User: The target is the tellurite resistance protein TerB from Cytophagales: MDKNQLTILINLAGMDGEVDESERRLIMRIAHAHGLSEEDVAQIFELENHVIDFDELSDDQRFDTLHHLVQLMKVDGKIFDEEISYCMAMAKKLGYPLEAVMDLYSQVHANVKLKSEIQKIKKKYHGKG

The starting binder is a nanobody: QWQLVESGGGLVQAGGSLRLSCTASGFTFSLAFMGWYRQTAGNEREWVALIRRSGITYYADSVKGRFTISRDNAKNTVYLQMNSLKPEDTAVYYCTALARRRGDPNGQFYWGQGTPVTVSS

Modelled complex:
């Protein structure tokens, strides 16, 4: 996982002022699955002014980032409006249309999650992100 | 528990209009984000419109300017006003809701059963 990807996720997780334990655990789980240490994640949490370089992200990293953004979104009525706005802005910078965000959201938060449906969405928007 | 029931689908001529309704039950409607998806024959479901709790609306490019989503929280109902209909708008239209599930900070996405819309050329 790229430092740019992790910064995007941490910014979403902290939009209500703090990263709570459930969000921190999810970010750690994602980072660990990509081979990042707890120290690597802690360094990014401590960074005050990390500038995201979207041009360094590969197509696979761009989709992976969008997928994880949708996974991290809270359905809290107070902050969800801000989170959906951030996800839409990041999707655009990652090269994806709003439709991709909505397609992912319908599958990531489905009652039954299917990895094949996520891969279909990835192929649908392939080569443009 | 959650139930979304669509109505108002049918057959309409190209250039015509149709208003879809979706009545929700089983939770607090005013706290949910409501939306519409559609599915054309042989294709995946595609997003059409979203209305946030605040009333801010979003539309897919293919329907922008022709479709209007609205909500009536007193009636637990979301609407899709479809104007200037084209044959390519022919689809099954699904009402959707995004609402927080207890114990799940990410929420849960709910689907209605769908209402068919046919636009004849």
């Amino acid at each position: 996982m790229d430092k740019n990807q992790l910064t995007i996720l941490i910014n979403l997780a902290g939009m209500d002022g703090e990263v709570d334990e459930s969000e921190r655990r999810l970010i750690m789980r994602i980072a660990h699955a990509h081979g990042l240490s707890e120290e690597d994640v802690a360094q990014i949490f401590e960074l005050e002014n990390h500038v995201i370089d979207f041009d360094e992200l590969s197509d696979d990293q761009r989709f992976d980032t969008l997928h994880h953004l949708v996974q991290l979104m809270k359905v809290d009525g107070k902050i969800f409006d801000e989170e959906i706005s951030y996800c839409m802005a990041m999707a655009k910078k990652l090269g994806y249309p709003l439709e991709a965000v909505m397609d992912l959201y319908s599958q990531v938060h489905a009652n039954v999650k299917l990895k094949s449906e996520i891969q279909k969405i990835k192929k649908k928007y392939h080569g443009k992100g | 528990q959650w139930q979304l029931v669509e109505s108002g689908g049918g057959l309409v001529q190209a250039g015509g209009s149709l208003r879809l309704s979706c009545t929700a039950s089983g939770f607090t409607f005013s706290l949910a984000f409501m939306g519409w998806y559609r599915q054309t024959a042989g294709n995946e479901r595609e997003w059409v419109a979203l209305i946030r709790r605040s009333g801010i609306t979003y539309y897919a490019d293919s329907v922008k300017g022709r479709f209007t989503i609205s909500r009536d929280n007193a009636k637990n109902t979301v609407y899709l006003q479809m104007n200037s209909l084209k044959p390519e708008d022919t689809a099954v239209y699904y009402c959707t809701a995004l609402a927080r599930r207890r114990g799940d900070p990410n929420g849960q996405f709910y689907w209605g059963q769908g209402t068919p819309v046919t636009v004849s050329s």

What is the site like?

Reply: It spans a target loop from Asp76 to Phe80 and helical stretches carrying hydrophobic Ile84, Met88, Leu98 and Met102 among polar Asp81, Asp103, Ser106 and His109. Numbering is sequential along each chain, not by an antibody scheme. All structures and binding changes here are computed, with none confirmed by measurement.

User: With the starting nanobody as the baseline, is its F109K variant a stronger binder?

Reply: Phe109 is in CDR3, and its contacts are unknown because the baseline cannot be placed reliably on the target. No, the variant is predicted to be weaker. Its placement is also uncertain, but a charged chain may be a poor substitute for the ring.

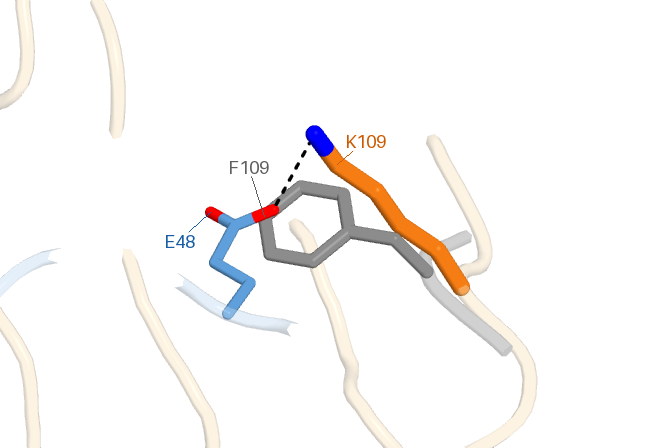
F109K near target Glu48, with the old binder laid onto the new pose, the old side chain gray, the new one orange and target residues blue. These views use one predicted model apiece and draw its polar contacts as dashes; only those that persist from model to model count as bonds in the text.

User: I only have budget for variants that improve binding. Does F33Y qualify?

Reply: This adds a hydroxyl to Phe33 in CDR1, whose partners are unknown. It doesn't qualify; predicted binding is flat, and the pose stays unresolved.

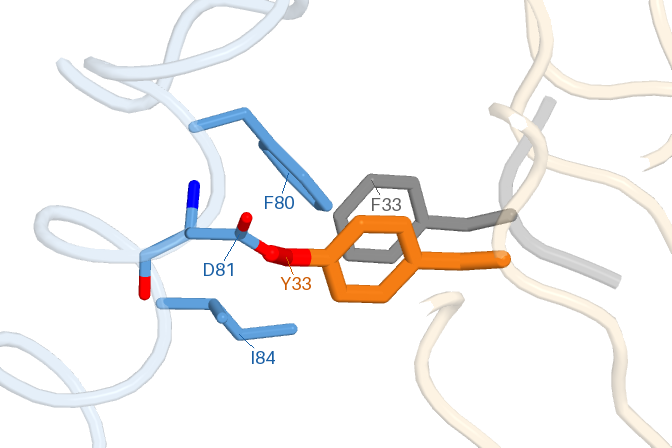
F33Y with target Phe80, Asp81 and Ile84.

User: What's the likely effect of F109T?

Reply: The ring becomes a small, branched, polar group. Binding is expected to fall. No dependable contacts emerge, but threonine is neutral, so charge alone cannot explain both losses at this position.

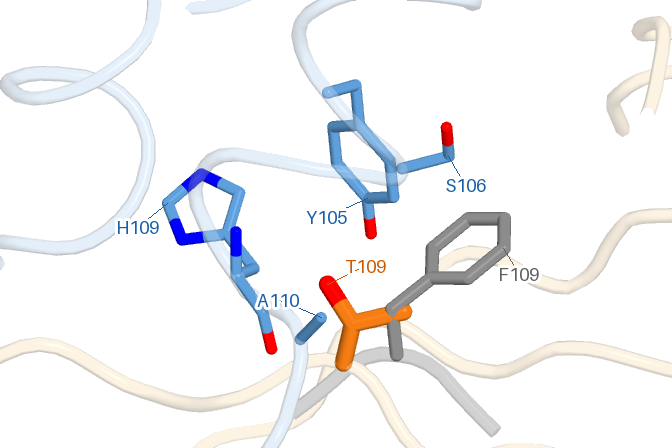
F109T with target Tyr105, Ser106, His109 and Ala110.

User: Is P105W worth pursuing for binding?

Reply: The binder's Pro105, in CDR3, has no established partner. The edit isn't worth pursuing, as modelled binding is about unchanged. Trading proline's rigidity for a large ring leaves the placement unsettled.

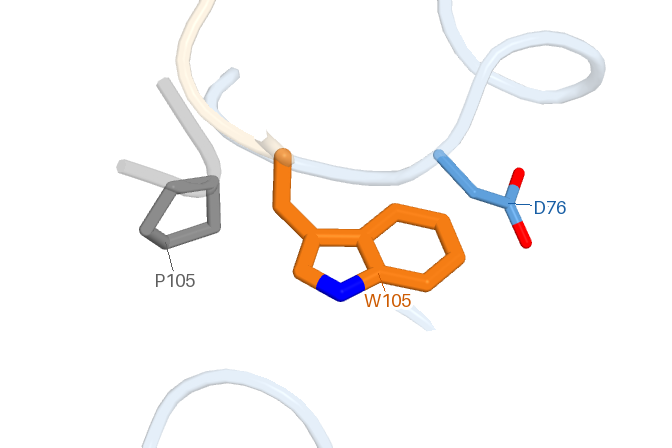
P105W with target Asp76.

User: Is F109W a stronger binder?

Reply: This keeps the position aromatic but enlarges it. No, it is predicted to be weaker. Contacts remain uncertain, though aromatic character alone seems insufficient.

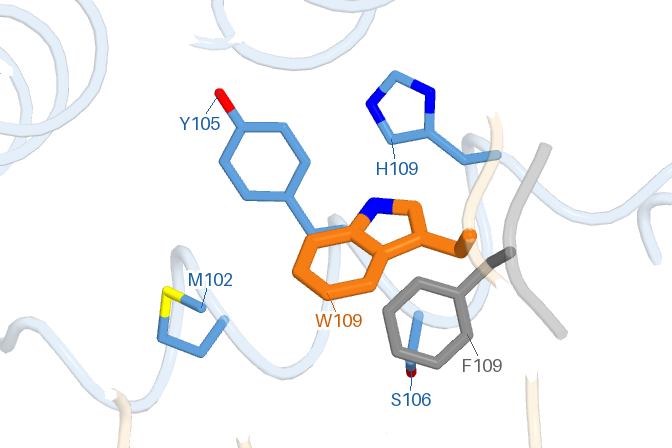
F109W with target Met102, Tyr105, Ser106 and His109.

User: Does S54R/A99D qualify for my budget?

Reply: It adds opposite charges at Ser54 in CDR2 and Ala99 in CDR3, neither with known contacts. It doesn't qualify; computed binding goes down. With simultaneous edits and no trustworthy pose, neither can be singled out.

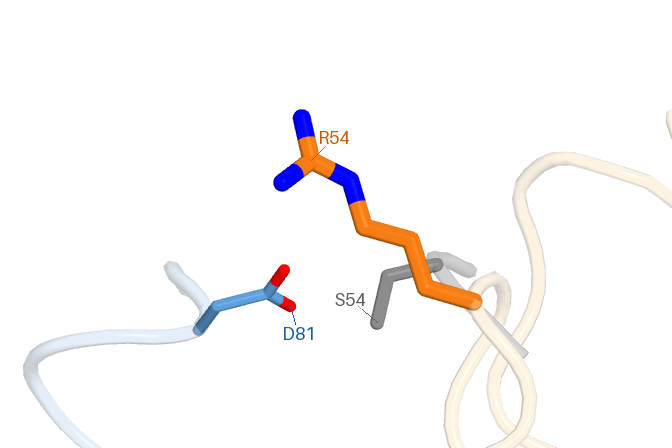
S54R with target Asp81.

User: What should I expect from L50Y?

Reply: Leu50 is in CDR2, its partners undetermined. Expect a loss in binding. The bulkier, more polar tyrosine may fit poorly, though the structure is too uncertain to show it.

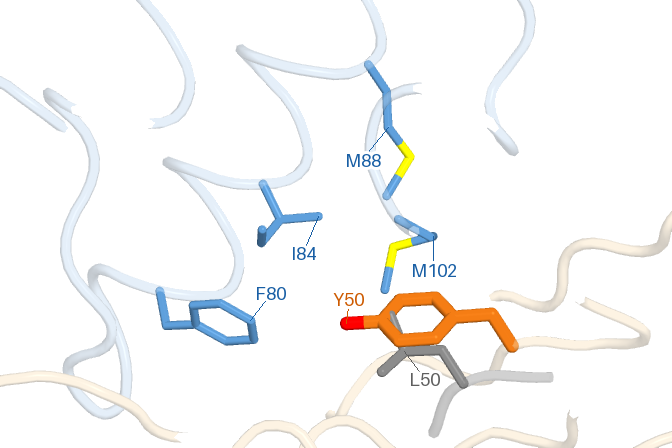
L50Y with target Phe80, Ile84, Met88 and Met102.

User: Is L98I/F109Y worth pursuing?

Reply: These conservative CDR3 edits move a branch at Leu98 and add a hydroxyl at Phe109, both without assigned contacts. No, the variant is predicted to bind worse. No reliable pose explains it, and either edit could be responsible.

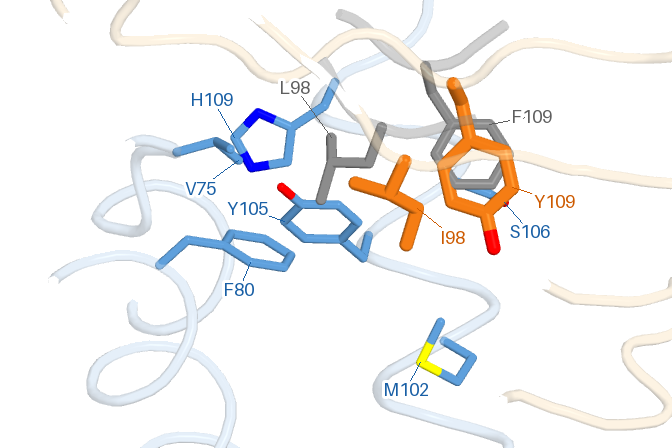
L98I/F109Y with target Val75, Phe80, Met102, Tyr105, Ser106 and His109.

User: Does A99L make a stronger binder?

Reply: This enlarges the binder's Ala99 without adding charge. No, modelled binding is weaker. Both variants with a larger residue here lose ground, which may mean space is tight, but there are no firm contacts to check.

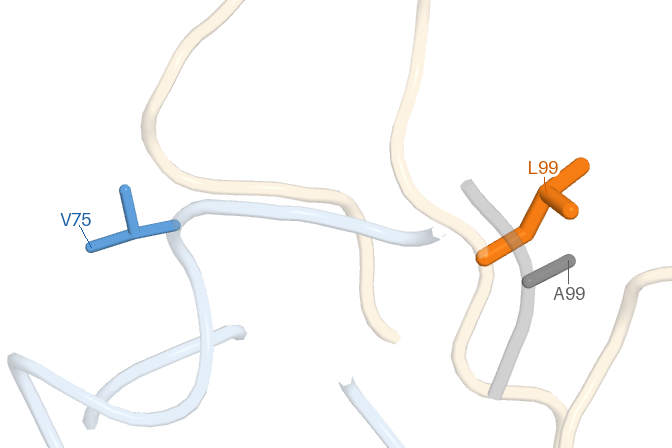
A99L with target Val75.

User: Does N106L earn a place in my budget?

Reply: It makes CDR3's Asn106, whose partners are unknown, hydrophobic. It doesn't qualify; predicted binding is flat and the pose still unclear. The baseline remains the starting sequence.

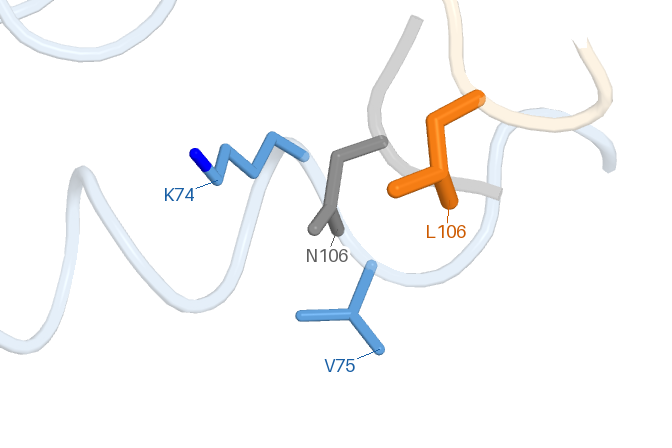
N106L near target Lys74 and Val75, with the old binder laid onto the new pose.

User: What's the likely effect of F33Y/R100H?

Reply: Neither Phe33 nor CDR3's Arg100 has defined contacts in the baseline. The prediction is a gain in binding, so both edits carry forward.

The binder now has a credible pose. Its Tyr33 rests against target Phe80 and Ile84 and hydrogen-bonds to Asp81, while its His100 lies against target Val75 and Asp76. Since F33Y alone was flat, R100H probably matters, either by itself or together with the tyrosine. Compact histidine may fit beside that loop better than long, charged arginine.

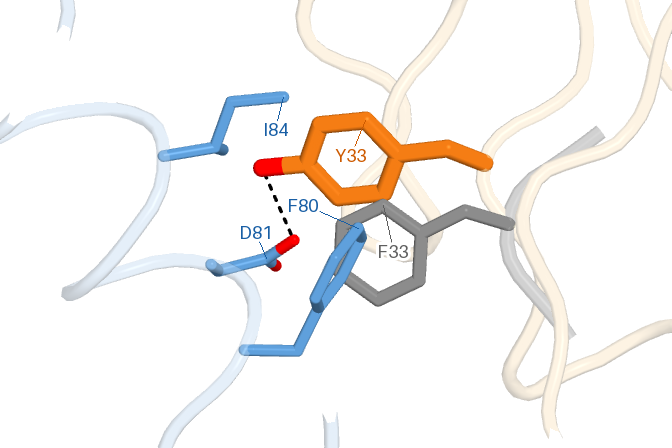
F33Y with target Phe80, Asp81 and Ile84.

User: On that baseline, is G107Y worth pursuing?

Reply: Gly107 in CDR3 hydrogen-bonds through its backbone to target His109. Yes, the variant is predicted to bind better, and it becomes the baseline.

Tyr107 keeps that bond and settles against target Gly77, where the lack of a side chain can let a ring approach the backbone. The added packing seems to outweigh a lost hydrogen bond from the binder's Arg45 backbone to target Lys124.

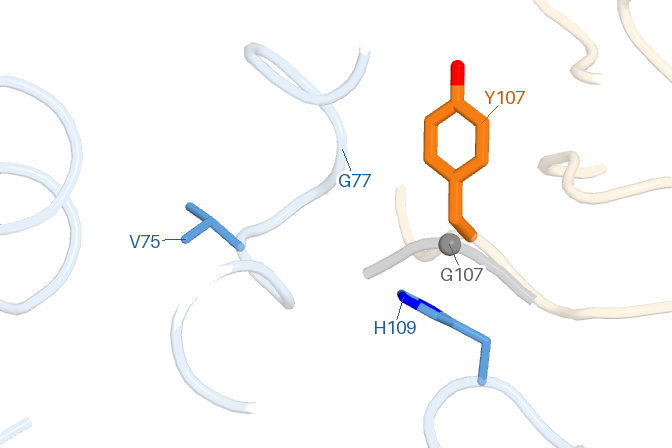
G107Y with target Val75, Gly77 and His109.

User: Is the R52L variant a stronger binder?

Reply: Arg52 in CDR2 lies against target Asp81, forms a salt bridge with it, and hydrogen-bonds to its backbone and to target Ser85. Yes, the variant is computed to be stronger, and the edit is kept.

Leu52 gives up those polar links and nestles against target Asp81 and Ile84, while the binder's Ser54 backbone gains a hydrogen bond to Asp81. Exposed salt bridges often yield little because water competes for both charges, so covering hydrophobic Ile84 may be worth more.

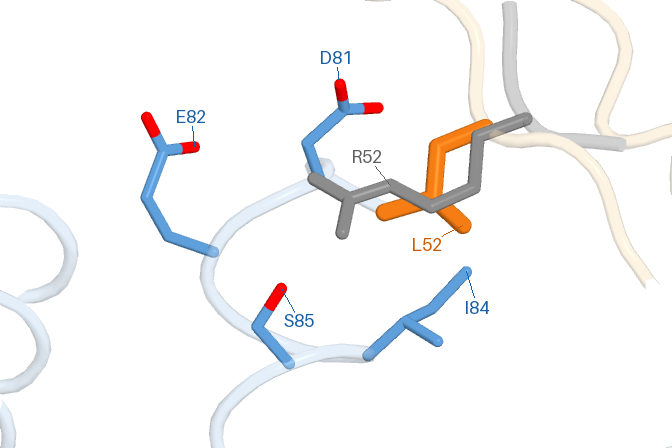
R52L with target Asp81, Glu82, Ile84 and Ser85.

User: On the same budget, does Y33R qualify?

Reply: The binder's Tyr33 now touches target Ile79, Asp81 and Ile84, hydrogen-bonding to the Ile79 and Asp81 backbones and the Asp81 side chain. The edit doesn't qualify; predicted binding is flat, so the baseline stands.

Arg33 forms a salt bridge with target Asp81, contacts Phe80 and bonds to the Val75 backbone. Elsewhere, binder Tyr37 exchanges its hydrogen bonds to target Asp103 for contact with Ser106, binder Tyr58 trades packing against target Leu98 for Ser85, and the binder's Asp61 backbone bonds to target Glu99. These gains and losses plausibly cancel.

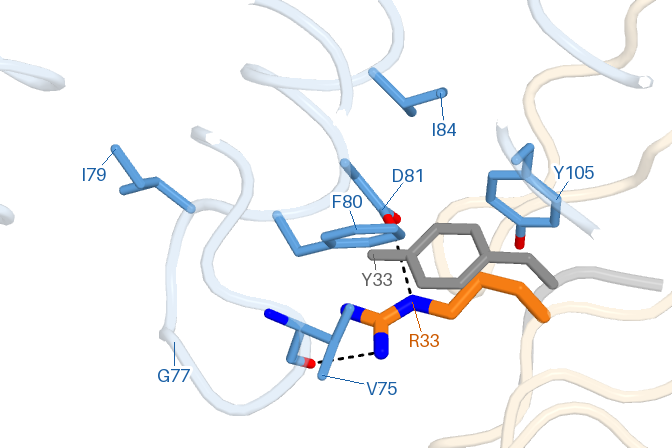
Y33R with target Val75, Gly77, Ile79, Phe80, Asp81, Ile84 and Tyr105.

User: What's the likely effect of Y33H?

Reply: This step starts from the same tyrosine, against target Ile79, Asp81 and Ile84. A gain in binding is predicted, and the edit joins the baseline.

His33 keeps the bond to the target's Ile79 backbone and sits against Phe80, Asp81 and Ile84. Binder Arg53 also reaches Phe80, although binder Tyr107 loses its backbone bond to target His109. The smaller ring may allow a closer fit around Phe80 that outweighs the lost hydrogen bonds.

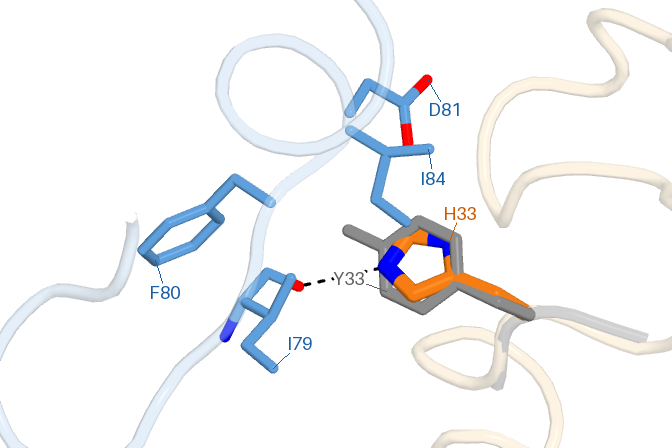
Y33H with target Ile79, Phe80, Asp81 and Ile84.

User: Is F109S worth pursuing?

Reply: In this baseline, the binder's Phe109 presses against target Ser106 and His109, and its backbone hydrogen-bonds to that of His109. No, the variant is predicted to bind far worse, so phenylalanine stays.

Ser109 makes no lasting contact, the binder shifts, and its framework Tyr37 loses hydrogen bonds to target Met102 and Asp103. The ring probably braces this side of the interface. Lysine, threonine and tryptophan also lowered predicted binding, suggesting that both size and nonpolar character matter.

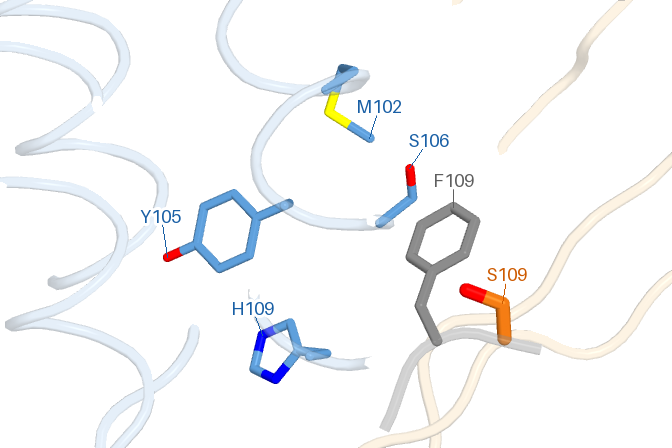
F109S with target Met102, Tyr105, Ser106 and His109.

User: Which design ranks best overall?

Reply: The F33H/R52L/R100H/G107Y variant has a confidently modelled interface and is predicted to bind far better than the start. Its sequence is: QWQLVESGGGLVQAGGSLRLSCTASGFTFSLAHMGWYRQTAGNEREWVALILRSGITYYADSVKGRFTISRDNAKNTVYLQMNSLKPEDTAVYYCTALAHRRGDPNYQFYWGQGTPVTVSS

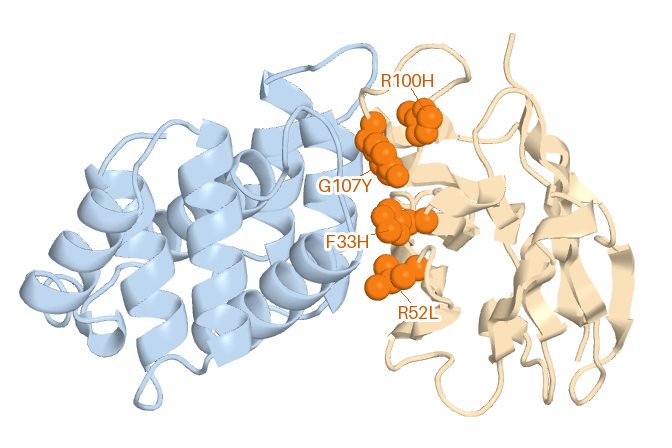
The whole final complex, with the target pale blue, the binder pale orange and side chains that differ from the start as orange spheres.

User: What does this target want from a binder?

Reply: Around target Phe80, Asp81 and Ile84, the predictions favor a compact, hydrogen-bonding ring at binder position 33 and a hydrophobic leucine at 52, supported by binder Arg53 and Ser54. Pairing Asp81 with arginine is not the best option at either 33 or 52.

In CDR3, they favor phenylalanine at 109 against target Ser106 and His109, and tyrosine at 107, which in the final model lies against target Lys78 and Ile79 and pairs backbones with Gly77. Histidine is the preferred residue at binder position 100, though it is never tested alone and has no clear final contact.

The modelled interface also rests on unchanged residues. Binder Trp47, Leu50 and Tyr58 together cover the target's hydrophobic Met88, Leu98 and Met102, binder Tyr37 hydrogen-bonds to target Met102 and Asp103, and the binder's own Leu98 meets target Ile79, Tyr105 and His109.

Above all, the predictions argue against replacing the binder's Phe109. With less structural support, they also disfavor tyrosine at its position 50 and added bulk at 99.